The target was small nuclear ribonucleoprotein E from Mesangiospermae.

Target sequence: MASTKVQRIMTQPINLIFRFLQSKARIQIWLFEQKDLRIEGRIIGFDEYMNLVLDEAEEINIKKDTRKSLGRILLKGDNITLMMNTGK

Starting binder sequence: EEKEIDYEKLEEIKEELKKELEKRGGKNSNIAMFRFRKDKLVFIIVAVDGISSEEIEEVFEEYLEEIKKAAGLQ

Folding the sequences together gives this model.
């Protein structure tokens, strides 16, 4: 009983990622220490280290306002700071 | 010494973020936060309907340093 707060925090992120995968949501991902670039795509696979397989992925340059198609990619979890649904 | 996670503060920040998202028209918000790798970063997952990713970005940009601090990264 003494560590339920810690366990709740650690399991909740996986539930949200699974929800994105099931709903086929297009998500936007902020990269660690790369403020000018984002990755957008649909999650088709993931693991407990938050490594993601993204399909229909795009690299977004916020500063240049450009998009570059990447196709299907593997994104390492330790490069991710934030992920969010795009509303589309 | 390793920095401890301030779970009570993280919950407070999460509730503040949910309120800010709702003020911008967000609905059904869910936010998860955890420290991925002890020395690297907080990993944040946001699911919310009714607002754009740009609006979500604006809300979260102001809180990132506070979140890192509460997660023991600073």
């Amino acid at each position: 009983m003494a560590s339920t707060k810690v366990q709740r925090i650690m399991t909740q992120p996986i539930n949200l990622i699974f929800r994105f995968l099931q709903s086929k949501a297009r998500i936007q991902i902020w990269l660690f220490e790369q403020k000018d670039l984002r990755i957008e795509g649909r999650i088709i696979g993931f693991d407990e280290y938050m490594n993601l397989v993204l399909d229909e992925a795009e690299e977004i340059n916020i500063k240049k306002d450009t998009r570059k198609s990447l196709g299907r990619i593997l994104l390492k979890g330790d490069n991710i700071t934030l992920m969010m649904n795009t509303g589309k | 010494e390793e920095k401890e996670i301030d779970y009570e503060k993280l919950e407070e920040i999460k509730e503040e973020l949910k309120k800010e998202l709702e003020k911008r028209g967000g609905k059904n918000s869910n936010i998860a936060m955890f420290r991925f790798r002890k020395d690297k970063l907080v990993f944040i997952i946001v699911a919310v309907d009714g607002i754009s990713s740009e609006e979500i970005e604006e809300v979260f940009e102001e809180y990132l340093e506070e979140i890192k601090k509460a997660a023991g990264l600073q």

All structures and binding outcomes described here were computed predictions, not measurements.

## Trial 1

F34M+F36N+F43L, on the binder's two strands, was predicted to leave binding about the same. Met34 kept the contacts with target Pro13 and Met50, while Leu43 held target Met50 and Ile80 but lost Met83. Phe36 had lain against target Tyr49, Met50, Gly77 and Asp78, whereas Asn36 only grazed Asp78. These losses left the even outcome unexplained. The starting design remained the incumbent.

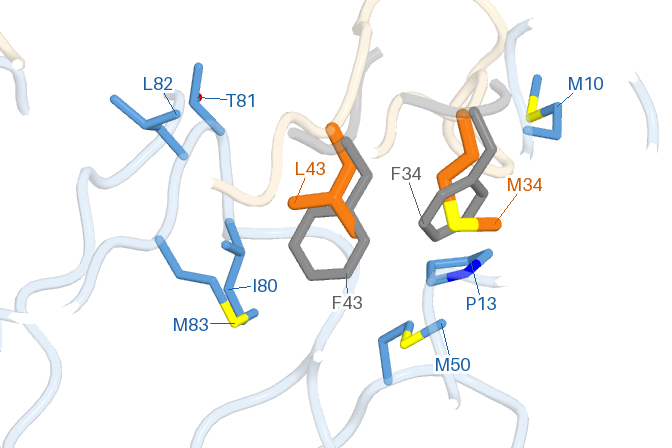
F43L and F34M near target Pro13, Met50, Ile80 and Met83, with old side chains gray, new ones orange and target residues blue. The close-ups each come from a single predicted structure, whose polar contacts are dashed; a bond that most other predictions lack is treated as absent in the text.

## Trial 2

F34Y+F43W+L64F enlarged side chains on both strands and helix 2, with no clear change in expected affinity. Tyr34 kept target Pro13 and traded Met50 for Ile9 and Met10. Trp43 lost target Met83 but hydrogen-bonded to the Gly77 backbone, and Phe64 settled against target Trp30, which leucine had only brushed. The extra bulk seemed to be merely tolerated, and it was not kept.

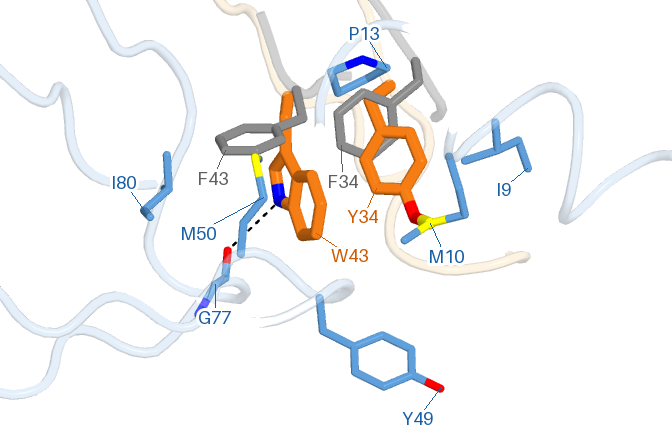
F43W and F34Y with target Ile9, Met10, Pro13, Met50, Gly77 and Ile80.

## Trial 3

N30D+I44V+S53Y was predicted to bind better and became the incumbent. On strand 1, Asp30 stayed against target Leu16, and its new negative charge formed a salt bridge with Arg19. On strand 2, Val44 preserved the contact with target Leu82 and the backbone hydrogen bonds to Thr81 and Met83. On helix 2, Ser53 had reached only target Met84, but Tyr53 spread across Gln28, Met84, Asn85 and Thr86. Both the charge pair and the broad ring plausibly helped, though this trial could not separate the mutations.

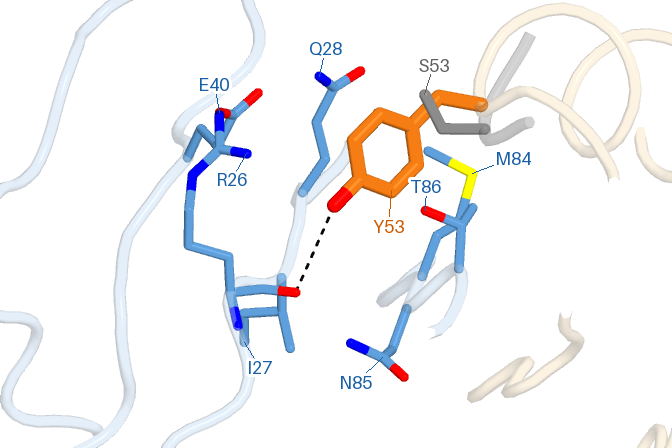
S53Y with target Gln28, Met84, Asn85 and Thr86.

## Trial 4

V46I, on strand 2, was expected to enhance affinity and was carried forward. Like valine, Ile46 made backbone hydrogen bonds to target Met83 and Asn85, but its side chain also reached Leu82. Both residues are beta-branched and suit a strand, so the extra carbon probably added hydrophobic packing without disturbing the pairing.

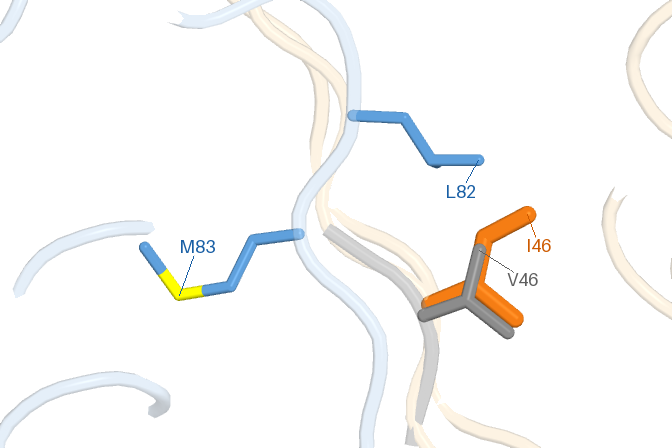
V46I beside target Leu82 and Met83.

## Trial 5

With F60M in helix 2, the design was predicted to bind worse. Phe60 had rested on target Trp30, Thr81 and Leu82, and methionine lost Thr81. A flat, rigid ring may have covered this largely nonpolar patch better than a flexible chain. The incumbent kept Phe60.

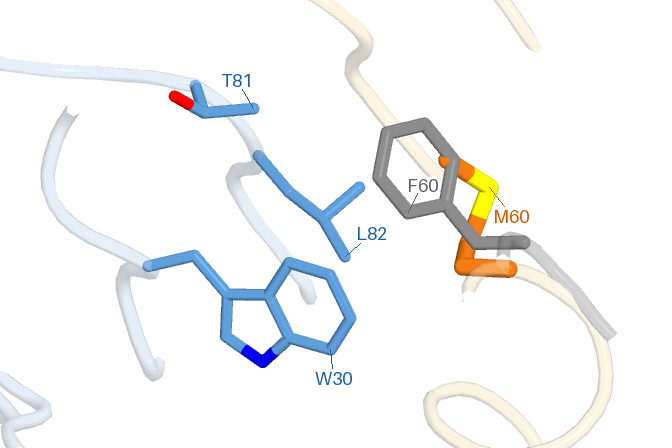
F60M with target Trp30, Thr81 and Leu82.

## Trial 6

K14A, in helix 1, improved predicted binding and joined the incumbent. Lys14 had only skimmed target Gln12, whereas Ala14 sat against Ile9 and Met10. Binder Glu11 also gained packing with target Met10 and hydrogen bonds to the backbones of Ile9 and Met10. Removing a long, charged side chain apparently let the helix fit more closely against this target loop.

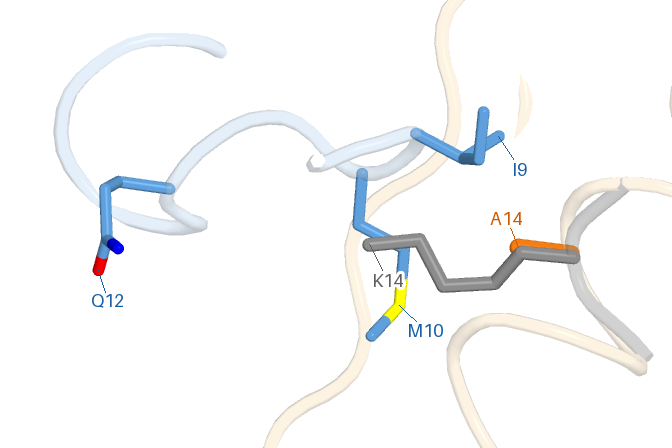
K14A near target Ile9, Met10 and Gln12.

## Trial 7

Y53L+E57Y+E61Y, all in helix 2, was expected to reduce affinity sharply and was discarded. Leu53 lost target Asn85. Tyr57 gave up glutamate's salt bridge to target Arg38 and its packing with Trp30, and only grazed Leu82 and Met84. Tyr61 left target Trp30 without finding another steady partner. The backbone-to-backbone bonds from binder Ile46 and Val48 to target Asn85 also went, although Val48 made a different hydrogen bond there. No single mutation could be blamed.

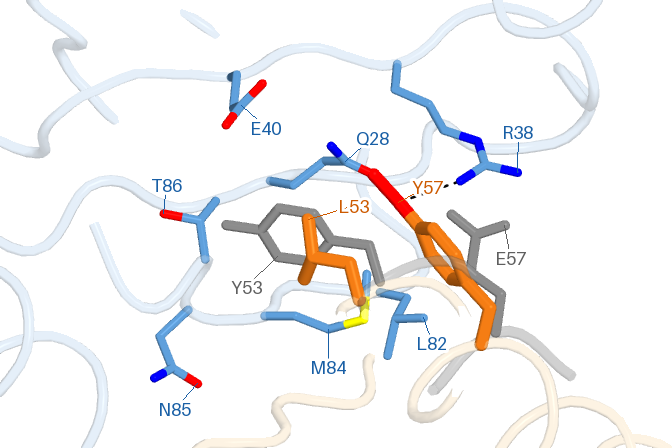
Y53L and E57Y with target Gln28, Arg38, Leu82, Met84, Asn85 and Thr86.

## Trial 8

The M33H+Y53N variant was predicted to bind far worse than the incumbent. His33, on strand 1, touched target Met10 as methionine had. Asn53 retained only target Thr86, leaving Gln28, Met84 and Asn85, and binder Ile46 lost its backbone bond to target Asn85. The missing ring was a likely contributor, but a cost from histidine could not be excluded. Neither mutation was kept.

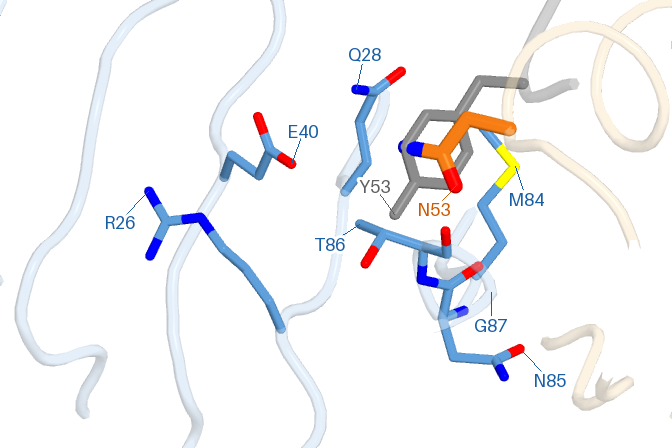
Y53N with target Gln28, Met84, Asn85 and Thr86.

## Trial 9

M33W lowered expected affinity, so Met33 stayed. Tryptophan still met target Met10, but binder Phe36 lost target Met50, and binder Leu41 lost target Asp78. The bulky ring may have shifted the strands, although the contacts at position 33 itself offered no explanation.

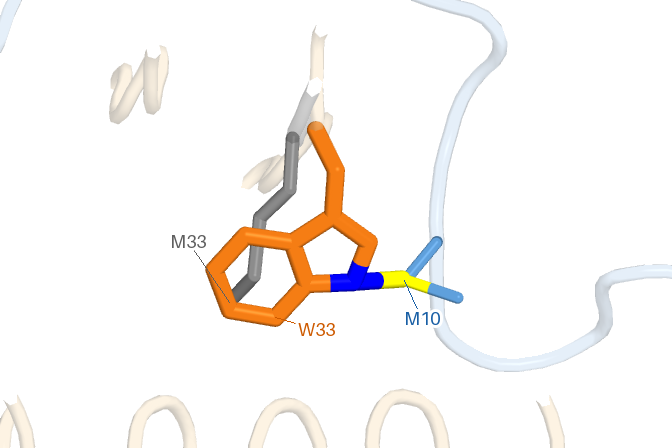
M33W beside target Met10.

## Trial 10

For I46A+Y53S, the prediction was much worse binding, and the incumbent stood. Ala46 lost the packing with target Leu82 and the backbone bond to Asn85, while Ser53 made only glancing contact with target Met84 and Thr86. Farther away, helix 1 lost some contacts with target Ile9 and Met10. Shrinking both side chains probably removed support around the paired strands.

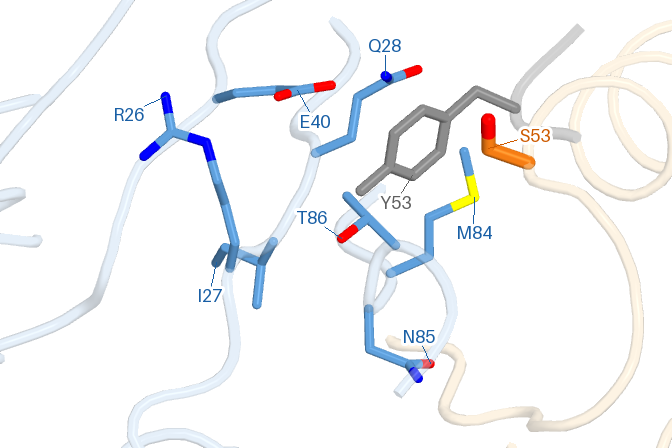
Y53S with target Gln28, Met84, Asn85 and Thr86.

## Trial 11

E61L, in helix 2, left expected affinity essentially unchanged and was not adopted. Leucine lay against target Trp30 just as glutamate had, which suggested that this contact needed neither a charge nor a more hydrophobic side chain.

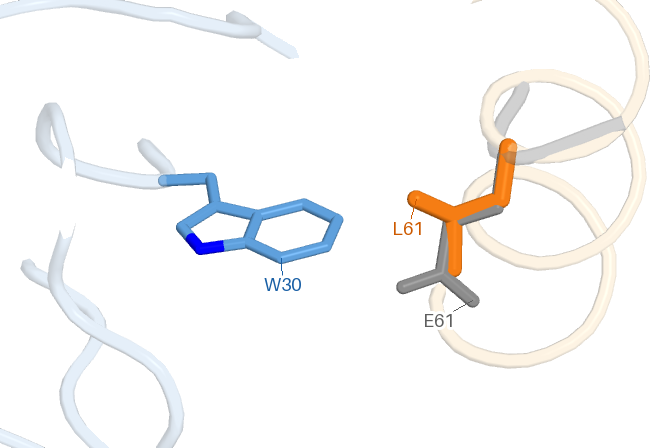
E61L beside target Trp30.

## Trial 12

The reversion I46V was predicted to bind worse, and Ile46 was retained. Valine preserved the backbone bonds to target Met83 and Asn85 but no longer reached Leu82. This mirrored trial 4 and strengthened the inference that side-chain packing mattered here in addition to strand pairing.

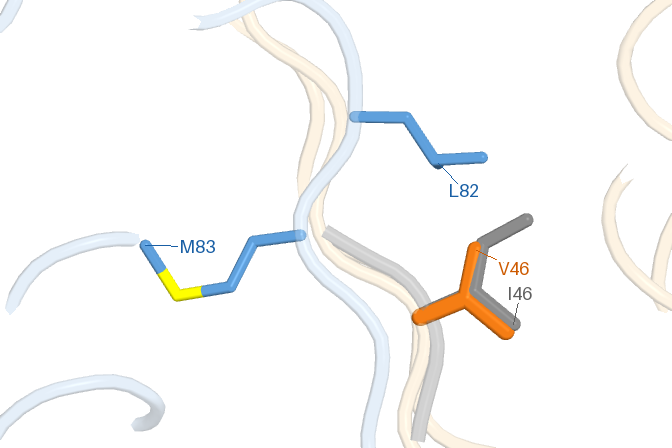
I46V beside target Leu82 and Met83.

## Trial 13

F43E, on strand 2, was expected to reduce affinity and was dropped. In the incumbent, Phe43 contacted target Ile80 and Met83, and glutamate kept only Ile80. A carboxylate is costly to remove from water, so placing one in this nonpolar patch without a compensating charge was the likely penalty.

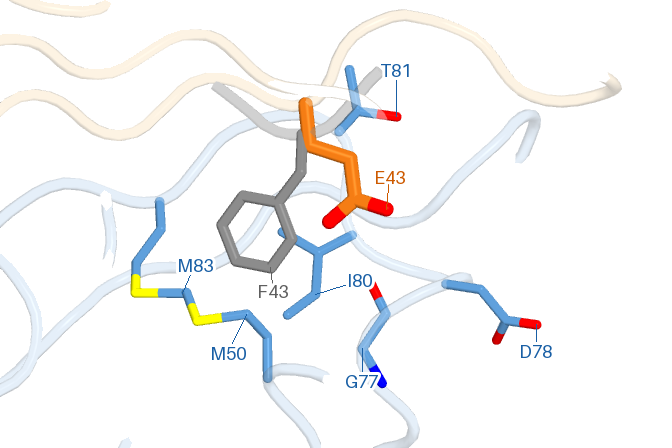
F43E with target Met50, Gly77, Ile80 and Met83.

## Trial 14

I46A on its own was predicted to bind far worse and was rejected. The backbone bonds to target Met83 and Asn85 survived, but the Leu82 contact did not, and binder Glu11 and Ala14 again lost contacts with target Met10 and Ile9, respectively. This mutation was therefore enough for a large drop even with Tyr53 present. The order of isoleucine, then valine, then alanine fitted a need for both hydrophobic reach and a strand-favoring branched side chain.

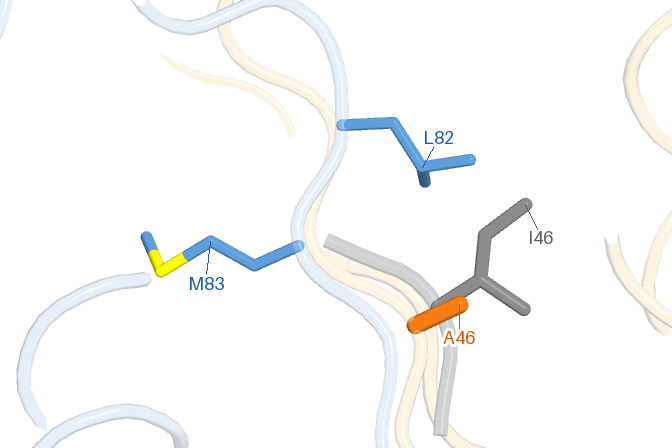
I46A beside target Leu82 and Met83.

## Trial 15

V44Y+Y53T reduced expected affinity, leaving the incumbent in place. Tyr44 maintained the backbone bonds to target Thr81 and Met83 but, despite its size, lost Leu82. Thr53 held target Met84 and Thr86 without reaching Gln28 or Asn85, and binder Ile46 lost its bond to target Asn85. That bond had disappeared in every variant replacing Tyr53, hinting that the ring steadied this end of the pairing, though each variant carried other mutations too.

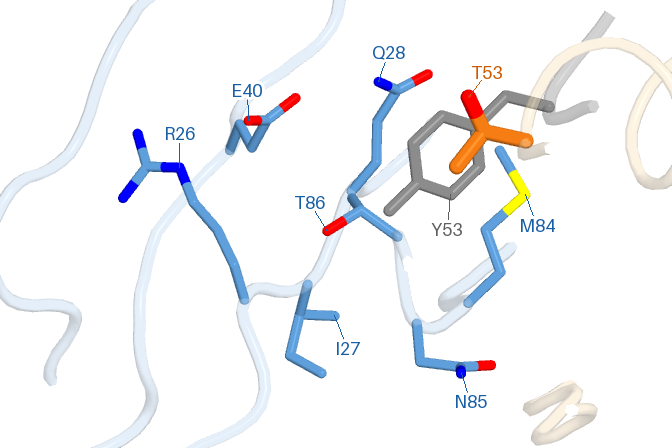
Y53T with target Gln28, Met84, Asn85 and Thr86.

## Trial 16

With D39N+L41T, the design was predicted to bind better, and it became the incumbent. Asp39, in a binder loop, had no stable target contact, whereas Asn39 lay against target Asp78. On strand 2, Leu41 had touched target Phe32 and Asp78, and Thr41 kept only Phe32. Removing a negative charge near target Asp78 may have relieved repulsion, but neither mutation was tested alone.

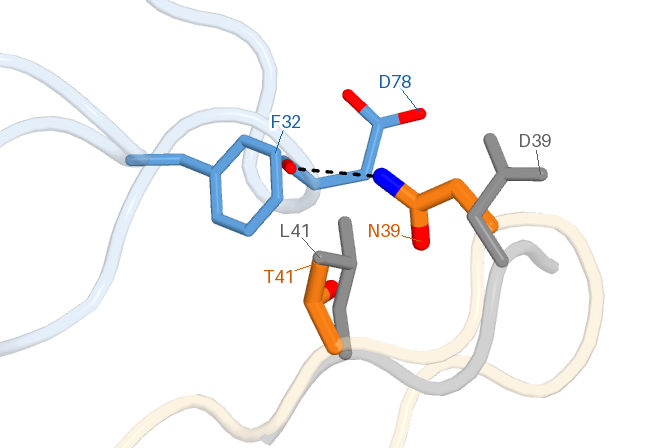
L41T and D39N with target Phe32 and Asp78.

## Trial 17

F43L alone made no appreciable difference to predicted binding, so Phe43 remained. Phenylalanine had contacted target Met50, Gly77, Ile80 and Met83, and leucine kept all but Gly77. Together with the tryptophan and glutamate variants, this suggested that the position needed hydrophobic bulk more than an aromatic ring.

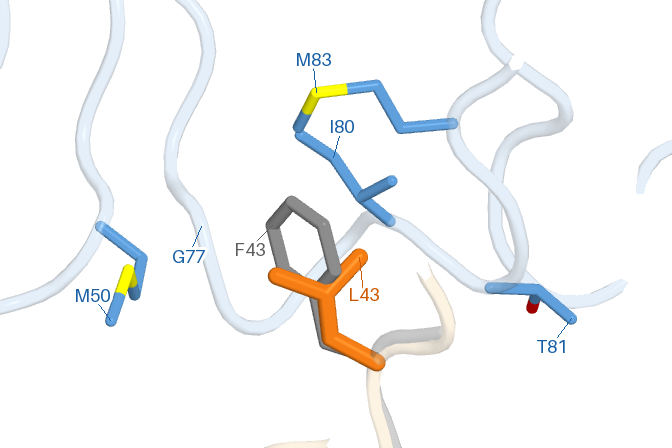
F43L with target Met50, Gly77, Ile80 and Met83.

## Final design

The best design came from trial 16 and carried K14A+N30D+D39N+L41T+I44V+V46I+S53Y. It was predicted to bind far better than the starting design, with a confidently modelled interface.

Final binder sequence: EEKEIDYEKLEEIAEELKKELEKRGGKNSDIAMFRFRKNKTVFVIIAVDGISYEEIEEVFEEYLEEIKKAAGLQ

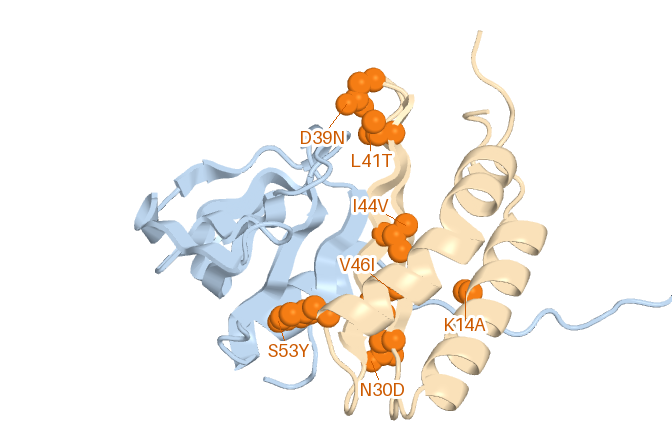
The whole final complex, with the target pale blue, the binder pale orange and side chains that differ from the start as orange spheres.

## What this target wants from a binder

The predictions favored a binder strand paired through the backbones of positions 44, 46 and 48 with target Thr81, Met83 and Asn85, and surrounded by hydrophobic packing. Single mutations supported isoleucine at 46 against target Leu82, phenylalanine at 60 against target Trp30, Thr81 and Leu82, and phenylalanine or leucine at 43 by target Ile80. They also favored a small alanine at 14 beside target Ile9 and Met10. Binder Ile45 sat among target Pro13, Leu16, Ile17, Phe20 and Met83, but was never varied.

Combined mutations gave less direct support to a broad tyrosine at 53, acidic residues at 30 and 57 facing target Arg19 and Arg38, and neutral Asn39 with Thr41 near target Asp78 and Phe32. Binder positions 34, 36, 61 and 64 appeared more tolerant.

The predictions argued against shortening binder Ile46, putting an acid at 43, exchanging Phe60 for methionine or enlarging Met33 to tryptophan, and against every tested combination that removed Tyr53.